The binder covers a long stretch of surface on a PemK/MazF family toxin from Bacilli, the toxin half of a type II toxin-antitoxin system. That surface combines an exposed strand edge, an aromatic side chain and several loops, with lysines and arginines scattered throughout. All the structures here are computed, and each statement about binding is a prediction from a modelled interface rather than a measurement.

The target sequence is: MSSNSQFIGELRTSRFKYFDVKTNKLAFKSRPVLIVGCEKEVGPCDFTVLPVSTISNPANIIPDFDIFISMQEFPTLNLSRDSYCRTSKVSTVHSKDVGTKKIATLKDIYPELYHEIQTKFNLFSNSLF

The starting binder, 63 residues long, is: SSEEAYREAYQKYFDYFKENGFDDALIESAFAESGATTAEELRAWRASITIKPADDDDDDLFQ

Modelled complex:
Amino acid sequence: MSSNSQFIGELRTSRFKYFDVKTNKLAFKSRPVLIVGCEKEVGPCDFTVLPVSTISNPANIIPDFDIFISMQEFPTLNLSRDSYCRTSKVSTVHSKDVGTKKIATLKDIYPELYHEIQTKFNLFSNSLF
Amino acid sequence: SSEEAYREAYQKYFDYFKENGFDDALIESAFAESGATTAEELRAWRASITIKPADDDDDDLFQ
């Protein structure tokens, strides 16, 4: 029996589904997410997550909220590409759609990065309403 | 549609998900969600979806 809050601060892959207008089909995508919250302590629940993804079109970068994560600067995050933590793209995912293999415990190995992510998310959330 | 045909289709699609960055548990969850119990059903489900490459970051699809 494990507490869901122990996932907070971890990078894991998540299964992501969306409608792909290019193919007119449901699309399945896997990408890293940082887990920042859980709905409840025990049992299947929703996690609150921030995506970690590449941004190939620089016009889509949101400088106030996107945090660049260099593989060279953060090698033990085990990312395969230089990426951004997109703190304004917050979402929820069910725990069944979060991978069982941990990528890294980002909160523990890079606590300054984790706090920067938290700060940027808090700025984003304060800009709503 | 035999159990062997189902396993062959399952393994083929499983491997493709793996190539695209899905961990085993997520693939198993996707197959379970499909509700497919025969090779024919699994092929139909596979044809109804798109599996994005691991390096696809086209985030303007979410706008």

At the outset, binder Thr50 and Lys52 pair through their backbones with target Leu26 and Phe28. The binder's helical body gathers around target Phe28 and Arg15, while its acidic tail runs out toward target Ser56 and Arg86. Mutations always refer to the binder, and each step is compared with the parent, the best design so far.

The first step combines L26V, A54I and D57P, and the way I see the prediction, it is a large loss for binding. No reliable pose emerges. In the parent, binder Leu26 lies against target Arg15 and Asp97 to Gly99, binder Ala54 makes a backbone hydrogen bond to target Arg81, and binder Asp57 bonds to target Thr54 and Ser56. Proline would remove a carboxylate and constrain the loop, but I cannot separate the mutations here.

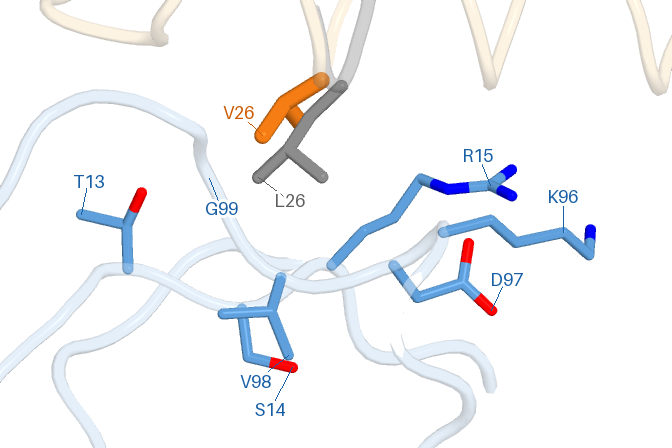
L26V laid onto the parent's pose near target Arg15 and Asp97 to Gly99, with the old side chain gray, the new one orange and target residues blue. These views use one predicted model apiece and draw its polar contacts as dashes; only those that persist from model to model count as bonds in the text.

Relative to the parent, D23N, L26D and P53W are predicted to weaken the association greatly, again leaving the placement uncertain. Binder Asp23 normally hydrogen-bonds to the backbone of target Thr100 and Lys101, which asparagine might do less well. L26D replaces a packed hydrophobic group with a charge near target Asp97, and P53W adds bulk where proline only grazes target Lys29.

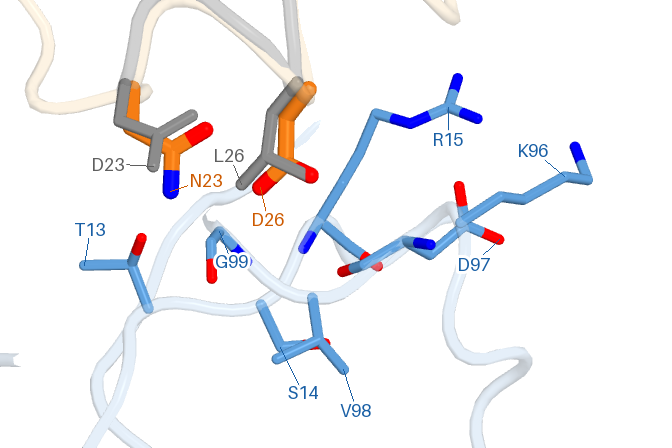
L26D and D23N on the parent's pose, with target Thr13, Arg15 and Asp97 to Gly99.

The variant carrying A25N, P53G and D55N comes out as affinity-enhancing in the model and becomes the parent. Binder Ala25 only rested on target Thr100, whereas the new amide hydrogen-bonds to the backbone of target Val98 and Thr100. Binder Gly53 gains a backbone bond to target Lys29, and binder Asn55, replacing a loosely engaged aspartate, bonds to target Ser80 and Arg81. These gains plausibly outweigh the packing that binder Lys52 loses on target Tyr18 and Ala27, though the credit is shared.

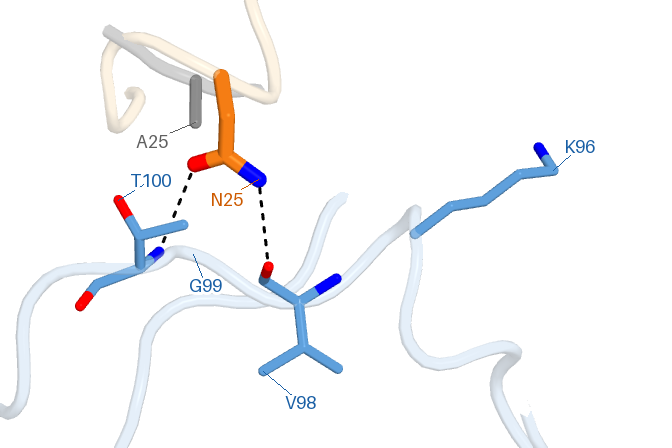
A25N beside target Val98, Gly99 and Thr100.

For L61Y alone, the computed verdict is neutral for binding, and the parent stays. Binder Leu61 sits against target Tyr18, and tyrosine keeps that contact while reaching target Arg31. An aromatic ring evidently fits, but the extra reach brings no clear benefit.

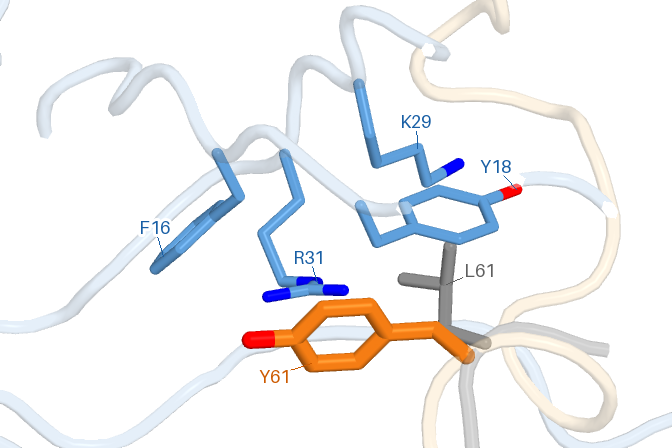
L61Y with target Phe16, Tyr18 and Arg31.

Once F22Y, G53E and F62Y go in, binding is expected to fall far below the parent's. Binder Tyr22 keeps the phenylalanine's packing on target Arg15 and Phe28 to Ser30 and adds hydrogen bonds to the target backbone. Binder Tyr62 also finds target Lys89. However, binder Glu53 loses the glycine's bond to target Lys29, binder Gly21 lets go of target Ser30, and binder Asp23 trades target Thr100 for Thr13. I suspect the new bonds come at the price of a well-seated loop.

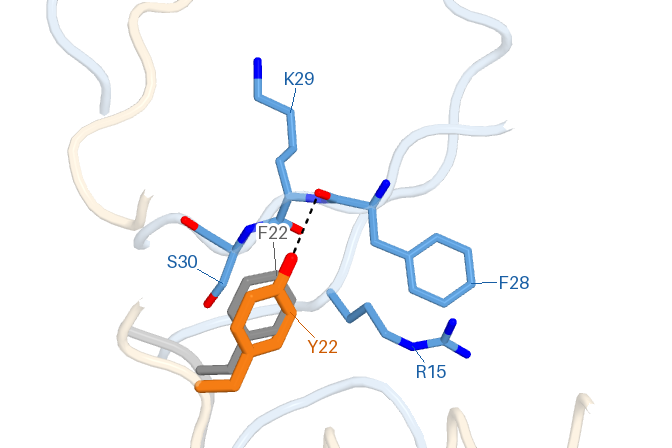
F22Y among target Arg15, Phe28, Lys29 and Ser30.

As I read the model, D57E is a non-event for binding, so it is not kept. Binder Asp57 engages target Thr54, Ile55 and Ser56, while the longer glutamate holds only Ser56. Binder Asn55 picks up another bond to target Arg81, which may compensate.

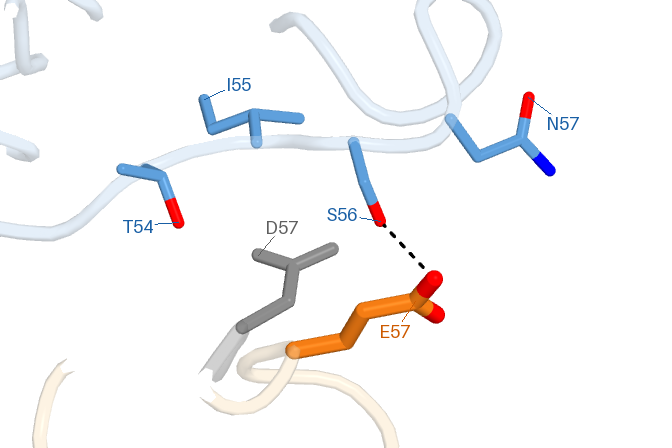
D57E alongside target Thr54 to Asn57.

Against the parent, F22W, D23Y and F62Y sharply weaken the predicted association. Binder Trp22 touches the same target residues as phenylalanine, and binder Tyr62 reaches target Lys89. Binder Tyr23 leans on target Thr13 and Lys101 but gives up the aspartate's bonds to the target backbone. The bond from binder Gly21 to target Ser30 disappears again, suggesting that larger residues disturb this loop, although both losing variants also carry F62Y.

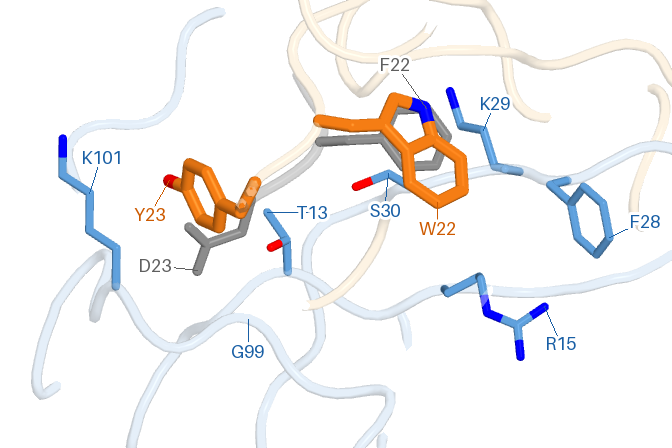
F22W and D23Y with target Thr13, Arg15, Phe28, Ser30 and Lys101.

The A54I variant is predicted to enhance affinity, and it takes over as parent. Binder Ala54 by now only brushes target Lys29 and Ser30, whereas isoleucine packs against target Ser30 and Pro32. The branched hydrophobic side chain seems to fill space that a methyl group leaves open. Farther along, binder Phe62 settles onto target Pro51 and Lys89. This gain belongs to a single mutation, one that was also present in the failed first step.

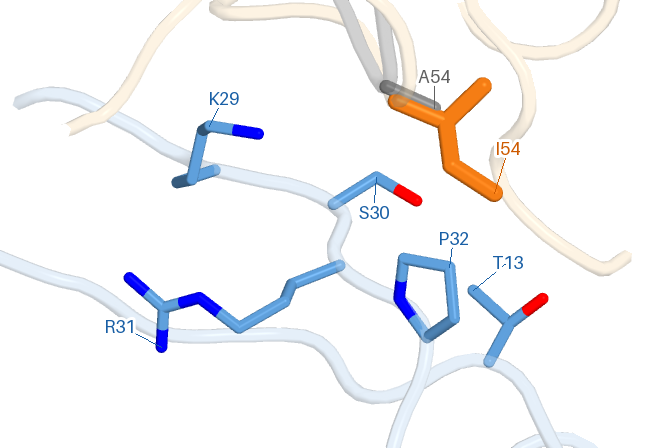
A54I next to target Ser30 and Pro32.

With L26V, L61Y and F62W, the modelled verdict is stabilizing for binding, and all three are carried forward. Binder Val26 covers less than leucine but retains target Arg15, Asp97 and Val98. Binder Tyr61 exchanges target Phe16 for Arg31 while keeping Tyr18. Binder Trp62 keeps target Pro51 and Lys89, leaves Arg31, extends to Arg86 and hydrogen-bonds to Ser53, something phenylalanine's ring cannot do. Since L61Y was neutral earlier, tryptophan is my preferred explanation, though it is not isolated. With L26V and A54I both now accommodated, suspicion for the first step falls on D57P, albeit in a different background.

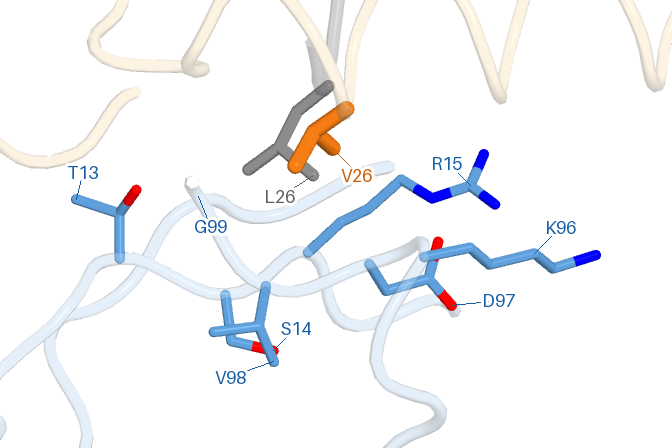
L26V near target Arg15, Asp97 and Val98.

With I49M, K52D and D57E in place, binding is expected to drop steeply, and the model finds no convincing pose. In the parent, binder Ile49 rests on target Leu26 and Phe28, and binder Lys52 forms a salt bridge with target Asp20. K52D would turn that attraction into repulsion, making it the obvious suspect. D57E was harmless before, but binder Asp57 now pairs with target Arg81, so it may matter too.

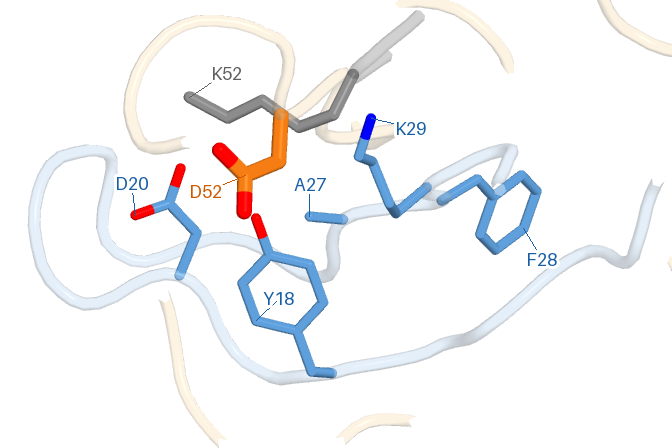
K52D placed on the parent's pose, with target Tyr18, Asp20 and Lys29.

I read D23Y, S48T and D56E as a large predicted loss for binding, with no dependable pose to inspect. Binder Ser48 hardly meets the target, and binder Asp56 bonds to target Lys29 and Arg81 through its backbone, so both changes look mild. Tyrosine at binder position 23 more likely does the harm, since it removes the carboxylate facing the backbone of target Thr100 and Lys101.

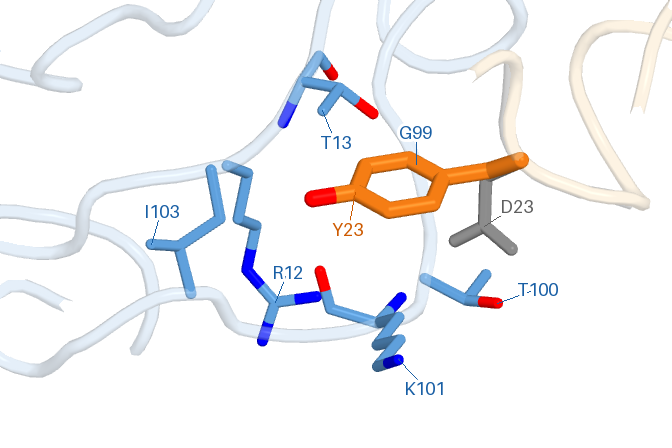
D23Y overlaid on the parent's pose near target Thr13, Thr100 and Lys101.

Compared with the parent, F17Y, F22W and G53Y leave the computed association far weaker and the pose unresolved. Binder Phe17 and Phe22 both lie against target Phe28, and binder Gly53 bonds through its backbone to target Lys29. Every mutation adds bulk at an existing contact, so crowding is a reasonable guess.

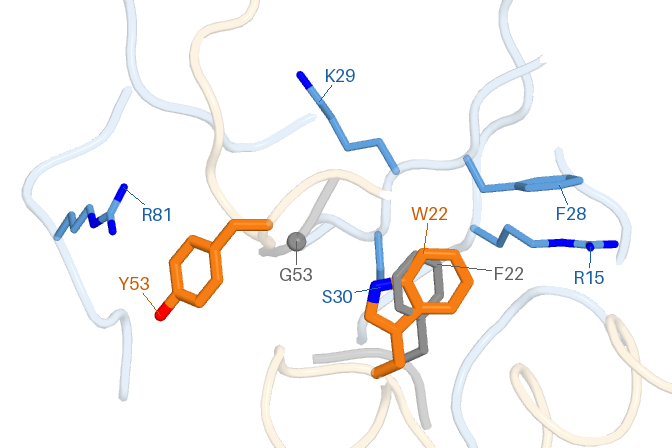
F22W and G53Y on the parent's pose, with target Arg15, Phe28, Lys29 and Arg81.

The variant with A30R, I49S and Y61W is modelled as strongly affinity-lowering, and it cannot be placed with confidence. Arginine would replace binder Ala30 close to target Arg15, bringing like charges together. Serine would strip away the hydrophobic contact of binder Ile49 with target Leu26 and Phe28, and tryptophan may be too large where binder Tyr61 meets target Tyr18 and Arg31.

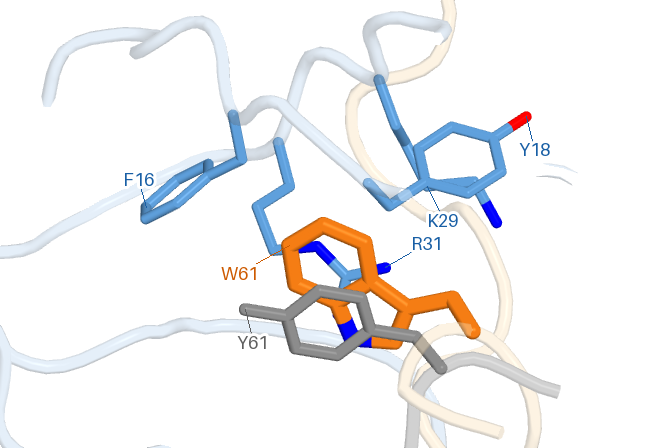
Y61W set onto the parent's pose beside target Tyr18 and Arg31.

For D23E, I51M and N55S, the predicted verdict is heavily destabilizing for binding, with no settled pose. Glutamate keeps the charge of binder Asp23 but may overshoot the target backbone. Methionine alters how binder position 51 meets target Phe28, and serine may be too short to copy the bond from binder Asn55 to target Ser80. The parent's contacts do not tell me which of these modest changes costs so much.

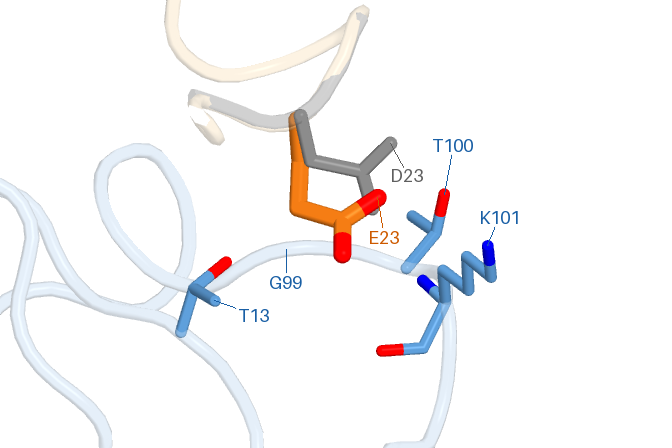
D23E on the parent's pose, with target Gly99, Thr100 and Lys101.

Once F22I, D23Y and D59M are introduced, expected binding falls a long way, and the pose becomes unreliable. Isoleucine lacks the flat ring that binder Phe22 lays against target Arg15 and Phe28. The other mutations remove carboxylates that accept hydrogen bonds from the target backbone, at Thr100 and Lys101 for binder Asp23 and at Ser56 and Asn57 for binder Asp59.

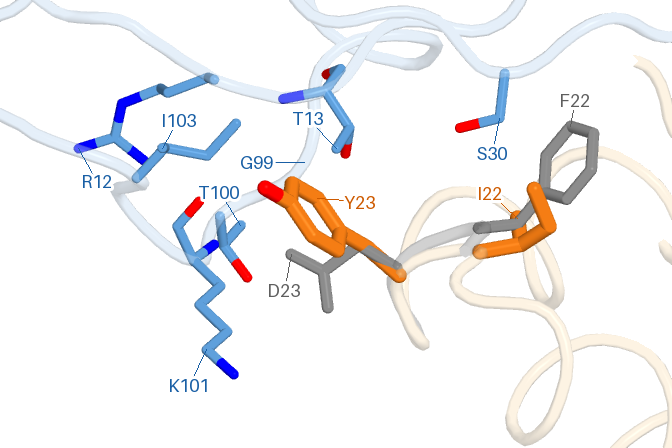
D23Y and F22I overlaid on the parent's pose, with target Thr13, Ser30, Thr100 and Lys101.

To my eye, the prediction for S29Q, I51M and K52Q is a major loss for binding, without a trustworthy pose. Binder Ser29 only skims target Lys96, so I look first to the binder's strand. There, Gln52 cannot form the salt bridge with target Asp20, and Met51 replaces a branched, strand-favoring residue that rests on target Phe28.

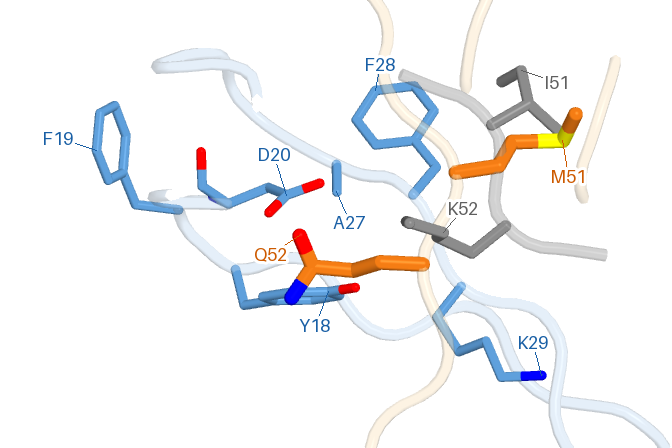
K52Q and I51M on the parent's pose, with target Asp20, Phe28 and Lys29.

Relative to the parent, T50G, K52Y and D57T are predicted to weaken the association severely, and the binder has no well-defined placement. Glycine removes the bond from binder Thr50 to target Thr23 and probably loosens the paired strand. The other mutations eliminate the salt bridges from binder Lys52 to target Asp20 and from binder Asp57 to target Arg81.

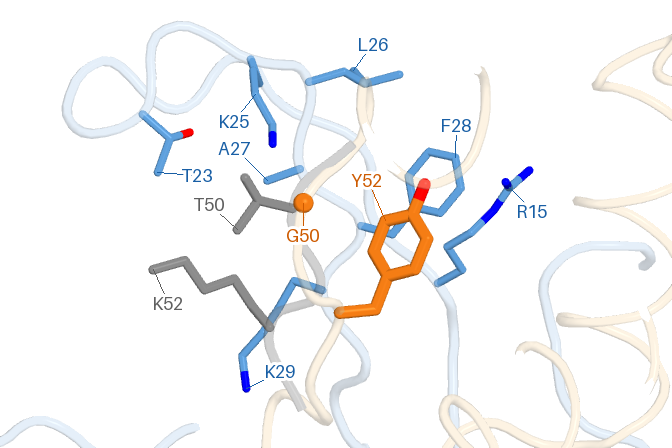
K52Y and T50G laid onto the parent's pose, with target Thr23 and Leu26 to Lys29.

The best design overall carries A25N, L26V, P53G, A54I, D55N, L61Y and F62W. Its modelled interface is confident, and it is predicted to bind far better than the starting design.

Its sequence is: SSEEAYREAYQKYFDYFKENGFDDNVIESAFAESGATTAEELRAWRASITIKGINDDDDDYWQ

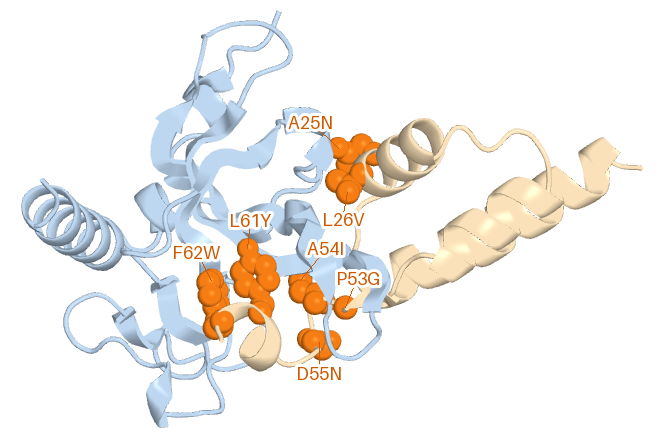
The final complex, with the target pale blue, the binder pale orange and the side chains that differ from the start shown as orange spheres.

For this target, the predictions favor a binder strand paired with target Leu26, Phe28 and Ser30, with threonine at binder position 50 and lysine at 52 facing target Asp20. Target Phe28 is best surrounded by hydrophobic groups, here binder Phe17, Phe22, Trp45, Ile49 and Ile51, while binder Glu33 pairs with target Arg15 and Lys17. The backbone from target Val98 to Lys101 suits short polar side chains, namely binder Asp23 and Asn25, with valine or leucine beside them at 26.

Beyond the strand, the models favor glycine at binder position 53, asparagine at 55 and, on the cleanest evidence, isoleucine at 54 against target Pro32. The tail does well with acidic residues toward the target's basic side chains, tyrosine or leucine at binder position 61, and tryptophan at 62 near target Pro51 and Ser53. I would avoid replacing binder Phe22, Asp23 or Lys52, enlarging binder Gly53, or putting proline at binder position 57. Those changes always accompany a large predicted loss, but each comes with other mutations, so its individual cost remains an inference.